# Side-chain recognition between a nanobody and ribosomal protein uL22

The starting design was a 124-residue nanobody directed at bacterial uL22, a protein of the large ribosomal subunit. It had no well-defined position on the target, so none of its contacts could be assigned with confidence. All structures and binding outcomes described here were computed, not measured.

Target sequence: MATAKLRYVRIAPRKLRVLADMVRGKPVARAIEELRFTQRSGARPLFKLLVSAVANAEQAAGDVDLDRLYVRRITVDQGPILKRWRPRAMGRATRINKKTSHVFVELAERT

Starting nanobody: QVQLVETGGGLVQPGGSLRLSCTASGFYFEFYAMNWVRQAPGKGLEWLSGISGFDGETSYADSVKGRFTISRDNAKNTLYLQMNSLQPDDTAVYFCARGSLFEISRDLSLFKYWGQGTQVTVSS

This is the structural model for those sequences.
């Protein structure tokens, strides 16, 4: 069992959850391939997260079979909201709230 | 079973060229950084070059930069080393080694799997 985390990802949780659902329960090799070819903004951070989790699994267990290692759990939680101001005409500014996410992944070997 | 098999070594005259191949099996080749390492007679292991997984980014030791070119063909699970302008000091056994996932590292202690090596001899 190996885990990895990303914190403060500047992508809204709803967008990342689409990608999380895509990879949940899959063998890691397939999950990585699917993320590599996905054109969504969150695919790259999630790809790096899975790579980190695999590296952790290899360090803990030695040689791992990427077909037997699967995404047992992946969760996307809302992180802090980044509050920004966007300049507007006539000296006004509009408040902009940028959502962030925390992502957790857990890998396990199938028995 | 992880296997790495080097081919293409041989005898070449100074200034000549050789192309080494390393055929990989038993693992997801495309995911791993791959490396060439050599050992000259009576000397230690010398890292020569690495190529990253997926993106194919390359890195070279100063001693071979400009003369050697690393490449890979993921469809054939094959790693290559094109060696040009060979000199007698390039005489060595050349090894293919599997590196870390994706990123290149020059730390030989991280290379878990090695081929048996192929002899390259540069002599008149």
């Amino acid at each position: 069992m190996a885990t990895a985390k990303l914190r403060y990802v500047r992508i809204a949780p709803r967008k990342l959850r689409v990608l999380a659902d895509m990879v949940r329960g899959k063998p890691v090799a397939r999950a990585i391939e699917e993320l590599r070819f996905t054109q969504r903004s969150g695919a790259r951070p999630l790809f790096k997260l899975l790579v980190s989790a695999v590296a952790n699994a290899e360090q803990a267990a030695g040689d791992v079979d990427l077909d037997r290692l699967y995404v047992r759990r992946i969760t996307v939680d809302q992180g802090p909201i980044l509050k920004r101001w966007r300049p507007r005409a006539m000296g006004r500014a509009t408040r902009i709230n940028k959502k962030t996410s925390h992502v957790f992944v857990e890998l396990a070997e199938r028995t | 079973q992880v296997q790495l098999v080097e081919t293409g070594g041989g005898l070449v005259q100074p200034g000549g060229s050789l192309r080494l191949s390393c055929t990989a099996s038993g693992f997801y080749f495309e995911f791993y950084a791959m490396n060439w390492v050599r050992q000259a007679p009576g000397k230690g292991l010398e890292w020569l070059s690495g190529i990253s997984g997926f993106d194919g980014e390359t890195s070279y030791a100063d001693s071979v930069k400009g003369r050697f070119t690393i490449s890979r063909d993921n469809a054939k699970n094959t790693l290559y080393l094109q060696m040009n302008s060979l000199q007698p000091d390039d005489t060595a056994v050349y090894f293919c080694a599997r590196g870390s996932l994706f990123e290149i590292s020059r730390d030989l202690s991280l290379f878990k799997y090695w081929g048996q090596g192929t002899q390259v001899t540069v002599s008149s």

Residues are numbered sequentially along each chain, not by an antibody scheme. Each variant was built on, and compared with, the best design so far, called the template.

## Phe31Lys

Benchmarked against the starting design, the Phe31Lys variant ranked lower for predicted binding. The mutation replaced an aromatic ring in CDR1 with a flexible, charged chain. Neither design could be placed reliably on the target, so no contact explained the loss. Phe31 was kept.

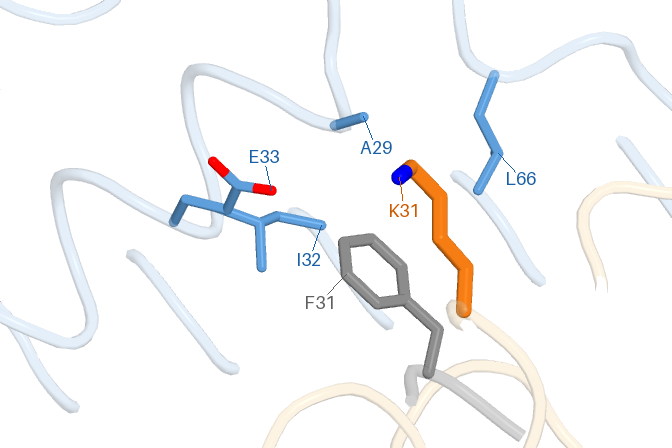
Phe31Lys, with the old side chain in gray, the new one in orange, and target Ala29, Ile32, Glu33 and Leu66 in blue. Only one of the repeated predictions is pictured each time, with dashes for its possible hydrogen bonds; the discussion ignores those that don't recur across predictions.

## Glu30Asp

If Glu30Asp were made, binding to the target would probably be improved. With this CDR1 acid shortened by one methylene, the modelled nanobody took up a defined position in which Asp30 just grazed target Arg36. So light a contact hardly explained the gain, although the shorter chain may have presented its charge with less conformational freedom. This variant became the template.

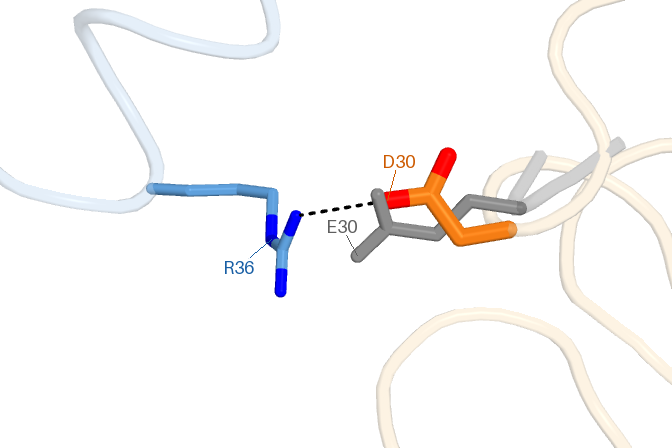
Glu30Asp, shown with target Arg36.

## Tyr28Lys/Arg98Asn

Per the model, Tyr28Lys/Arg98Asn probably lowered affinity sharply. In the template, Tyr28 of CDR1 lay against target Ala29, Leu66 and Asp67 and hydrogen-bonded to the last of these, while Arg98 of CDR3 formed a salt bridge with target Asp63. The variant had no dependable binding geometry. Losing either the ring or the ion pair could have been responsible, and both mutations were discarded.

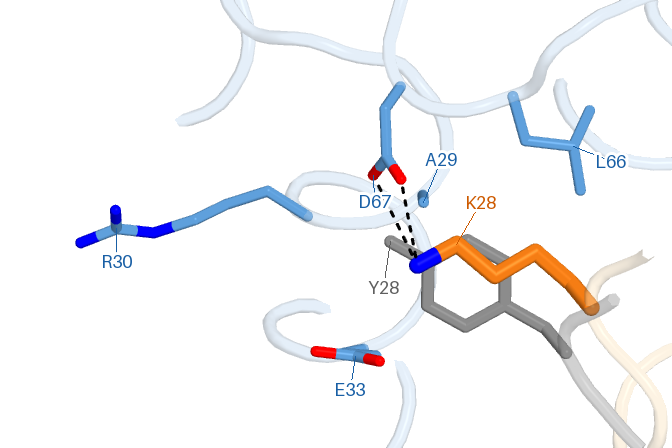
Tyr28Lys, shown with target Ala29, Arg30, Glu33, Leu66 and Asp67.

## Leu101Asp

Leu101Asp was predicted to leave the nanobody binding far less tightly. Leu101, in CDR3, had rested on Val51 and Val54 of a target helix, and with aspartate there the complex became ill-defined. A carboxylate is costly to strip of water, and the valines presumably offered nothing in return. The leucine stayed.

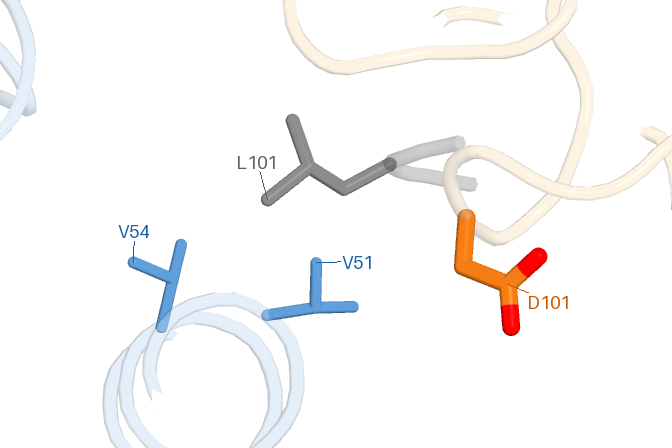
Leu101Asp beside target Val51 and Val54.

## Tyr32Gly

Set against the template, the Tyr32Gly variant ranked far lower for computed binding. Tyr32 of CDR1 had hydrogen-bonded to target Glu58, whereas the variant found no settled orientation. Glycine removed both hydroxyl and ring and may also have loosened the loop. It was not carried forward.

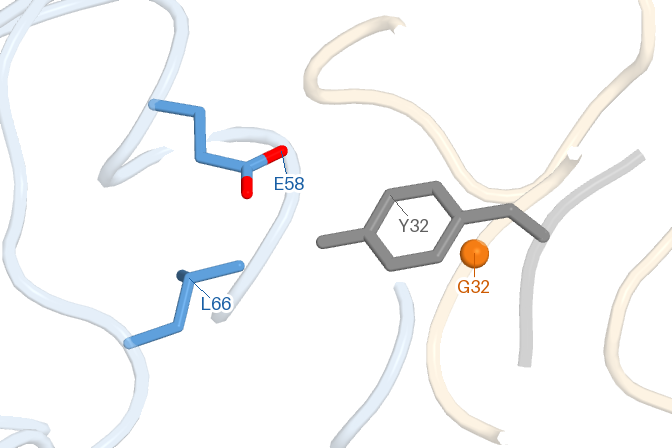
Tyr32Gly, shown with target Glu58 and Leu66.

## Phe31Tyr

If Phe31Tyr were made, binding would be expected to suffer severely. The template's Phe31 nestled among target Ala29, Ile32 and Leu66, but the tyrosine variant could not be positioned with confidence. This nonpolar patch probably had neither room for the added hydroxyl nor a partner for it. Phenylalanine was retained.

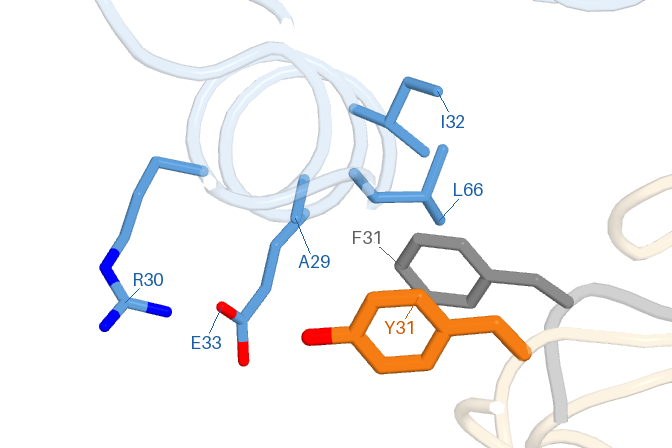
Phe31Tyr among target Ala29, Arg30, Ile32, Glu33 and Leu66.

## Tyr32Phe

According to the model, Tyr32Phe probably lowered affinity. It removed the hydroxyl that had bonded to target Glu58, and the nanobody's placement became uncertain. The penalty was smaller than with glycine, suggesting that ring and hydroxyl each contributed. The template kept Tyr32.

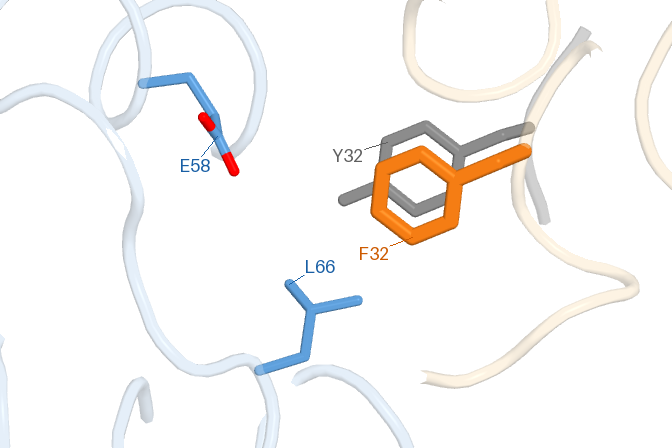
Tyr32Phe, shown with target Glu58 and Leu66.

## Phe54Leu

In the predictions, Phe54Leu left the nanobody binding less tightly. Phe54 of CDR2 had pressed against target Ile32, Arg36 and Phe47, and no reliable arrangement emerged with leucine. Hydrophobicity alone seemed insufficient, perhaps because a broad, flat ring fits aromatic and arginine neighbours better than a branched chain does. The mutation was dropped.

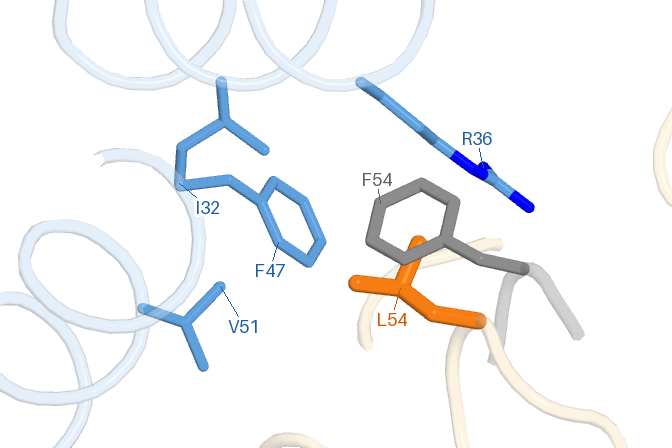
Phe54Leu among target Ile32, Arg36, Phe47 and Val51.

## Gly53Ala

Compared with the template, the Gly53Ala variant ranked about equally for predicted binding. Neither residue at this CDR2 position touched the target consistently. Elsewhere, nanobody Leu101 met target Glu58, nanobody Phe102 met target Val54, and nanobody Lys112 formed a salt bridge with target Asp63. These additions brought no clear benefit, and Gly53 remained.

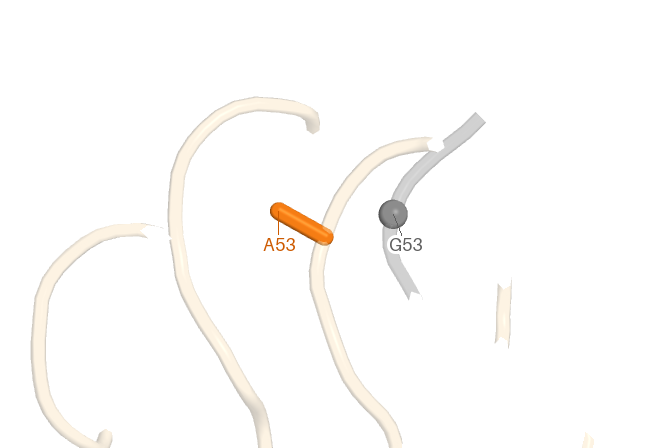
Gly53Ala, with no target residue close enough to be drawn.

## Leu101Gln

Were Leu101Gln made, binding would be expected to weaken greatly. Leucine's contacts with target Val51 and Val54 gave way to a poorly determined complex. Glutamine is neutral and close to leucine in size, so polarity even without charge appeared unwelcome here. The template was unchanged.

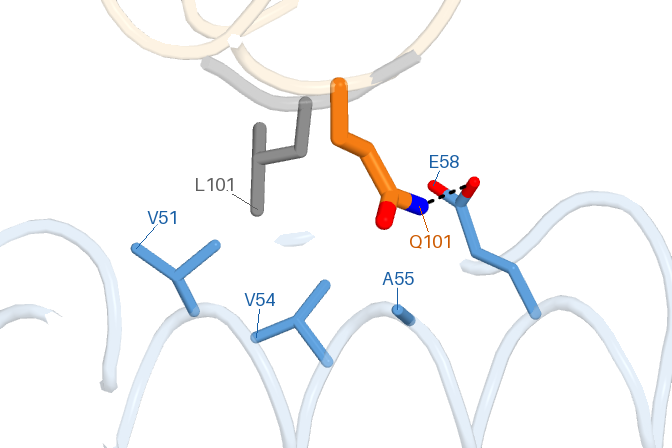
Leu101Gln beside target Val51, Val54, Ala55 and Glu58.

## Phe31Asp

Per the model, Phe31Asp probably cut affinity steeply. The ring that had covered target Ala29, Ile32 and Leu66 was replaced by a small acid, and no trustworthy binding mode remained. Together with the lysine and tyrosine results, this pointed to a need for a wholly nonpolar side chain. Phe31 again stayed.

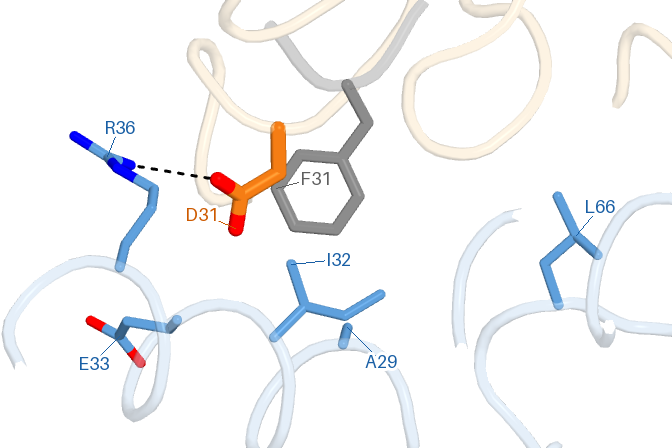
Phe31Asp among target Ala29, Ile32, Glu33, Arg36 and Leu66.

## Ser100Arg

Ser100Arg was predicted to leave the nanobody binding more tightly. Ser100 of CDR3 had made no lasting contact, whereas arginine reached target Glu58 and formed a salt bridge. Neighbouring Leu101 also settled against that glutamate and made a backbone hydrogen bond to it, while leaving target Val54.

Elsewhere, nanobody Arg98 lost its bridge to target Asp63, and nanobody Asp30 came near the like charge of target Glu33. The fuller engagement of Glu58 apparently outweighed these costs, and the variant became the template.

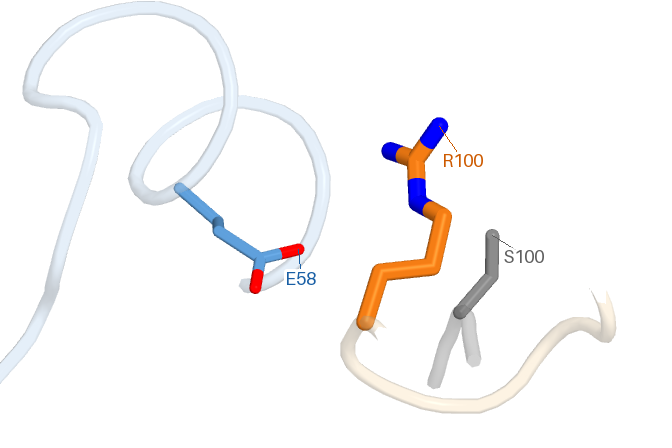
Ser100Arg, shown with target Glu58.

## Asp30Gln

Benchmarked against the template, the Asp30Gln variant ranked far lower for modelled binding. Asp30 by now formed a salt bridge with target Arg36, despite lying close to target Glu33. Glutamine gave up the bridge and hydrogen-bonded to Glu33 instead.

The effects spread. Nanobody Phe31 lost contact with target Glu33, and target Glu58 lost both its bridge to nanobody Arg100 and its backbone hydrogen bond with Leu101. In exchange, nanobody Arg98 and Tyr113 bonded to target Asp63, and nanobody Leu101 returned to target Val54. Since glutamate had also ranked below aspartate, both charge and short reach seemed to matter. Asp30 was kept.

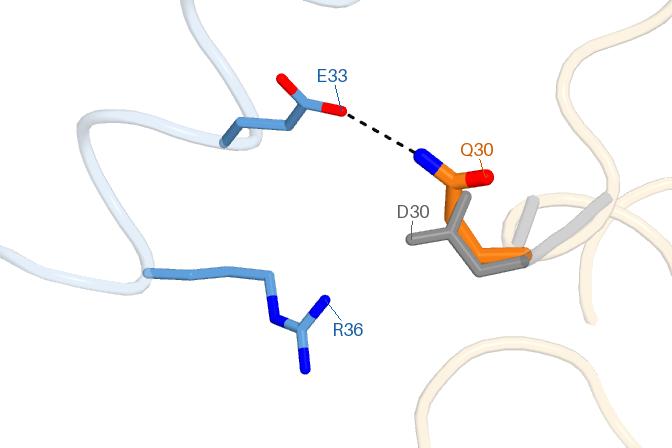
Asp30Gln, shown with target Glu33 and Arg36.

## Lys112Tyr

If Lys112Tyr were made, binding would be expected to improve. Lys112 of CDR3 had only brushed Asp63 in a target loop, whereas tyrosine lay against it. Nanobody Arg98 regained its salt bridge to that aspartate, nanobody Tyr113 hydrogen-bonded to it, and nanobody Leu101 reached target Leu66. The ring may have supplied a firmer surface than the mobile lysine, helping its neighbours make the polar contacts. Tyr112 entered the template.

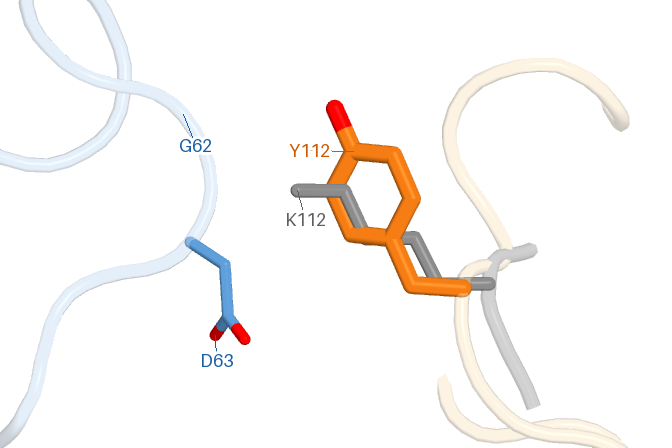
Lys112Tyr beside target Gly62 and Asp63.

## Leu101Phe

By the model's estimate, Leu101Phe probably boosted affinity. Leucine had been resting on target Glu58 and Leu66. Phenylalanine kept the backbone hydrogen bond to Glu58 and spanned target Ile32, Val51, Val54 and Leu66, although nanobody Phe102 lost touch with Val54. The larger ring appeared to fill more of the hydrophobic site that had disfavored aspartate and glutamine. This mutation was carried forward.

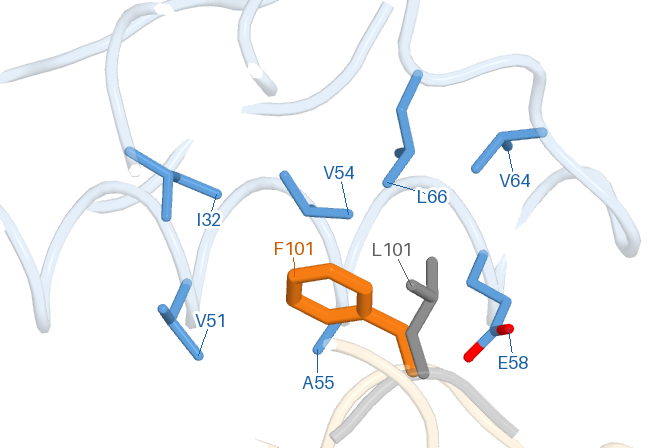
Leu101Phe among target Ile32, Val51, Val54, Ala55, Glu58, Val64 and Leu66.

## Arg100Lys/Phe102Ala

As modelled, Arg100Lys/Phe102Ala probably left the nanobody binding more tightly. In the template, Arg100 now only skimmed target Ala55 and Glu58, and lysine likewise made slight contact with Glu58. Phe102, also in CDR3, had leaned on target Val51, which alanine scarcely reached. These contacts did not explain the gain, and neither mutation was tested alone. Both were adopted.

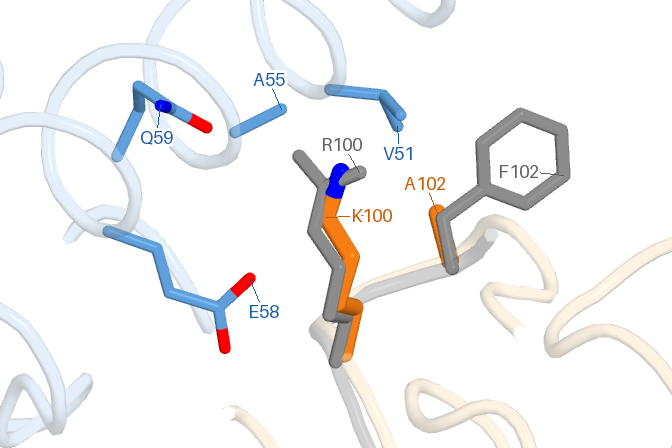
Arg100Lys/Phe102Ala, shown with target Val51, Ala55, Glu58 and Gln59.

## The resulting design

The best design of the series carried Glu30Asp/Ser100Lys/Leu101Phe/Phe102Ala/Lys112Tyr. It ranked far above the start for predicted binding, and its interface was modelled with confidence.

Final nanobody: QVQLVETGGGLVQPGGSLRLSCTASGFYFDFYAMNWVRQAPGKGLEWLSGISGFDGETSYADSVKGRFTISRDNAKNTLYLQMNSLQPDDTAVYFCARGKFAEISRDLSLFYYWGQGTQVTVSS

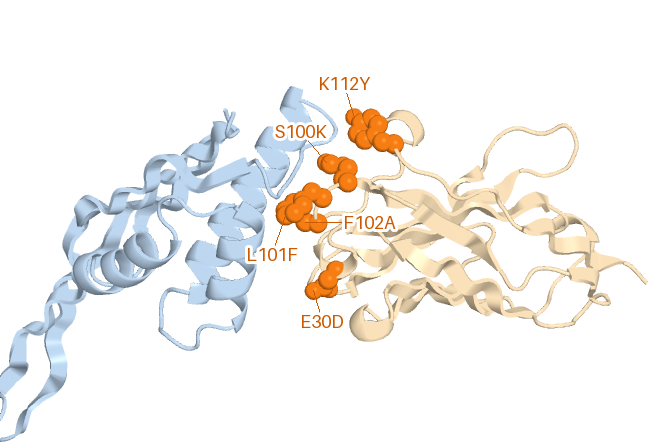
The whole final complex, with the target in pale blue, the nanobody in pale orange, and side chains that differ from the start as orange spheres.

## What uL22 asks of a binder

The predictions favored aromatic rings over the target's hydrophobic surface. Nanobody Phe31 covered target Ala29, Ile32 and Leu66; nanobody Phe54 met target Ile32, Arg36, Phe47 and Val51; and nanobody Phe101 lay on target Val51, Val54 and Leu66, with a backbone hydrogen bond to Glu58. Nanobody Tyr28 and Tyr32 also gathered around target Leu66. Tyrosine was preferred at position 32, although its earlier hydrogen bond was absent from the final model.

Around this core, the predictions favored a short acid at nanobody position 30, facing target Arg36, and a tyrosine at 112, joining Arg98 and Tyr113 around target Asp63. Nanobody Asp55 paired with target Arg44 but was never varied. A basic residue suited nanobody position 100, with lysine there and alanine at 102 supported only as a pair, while position 53 accepted glycine or alanine.

The changes to avoid in the nanobody, as predicted, were polar or charged groups at 31 and 101, loss of the ring at 32 or 54, a neutral amide at 30, and the joint removal of Tyr28 and Arg98.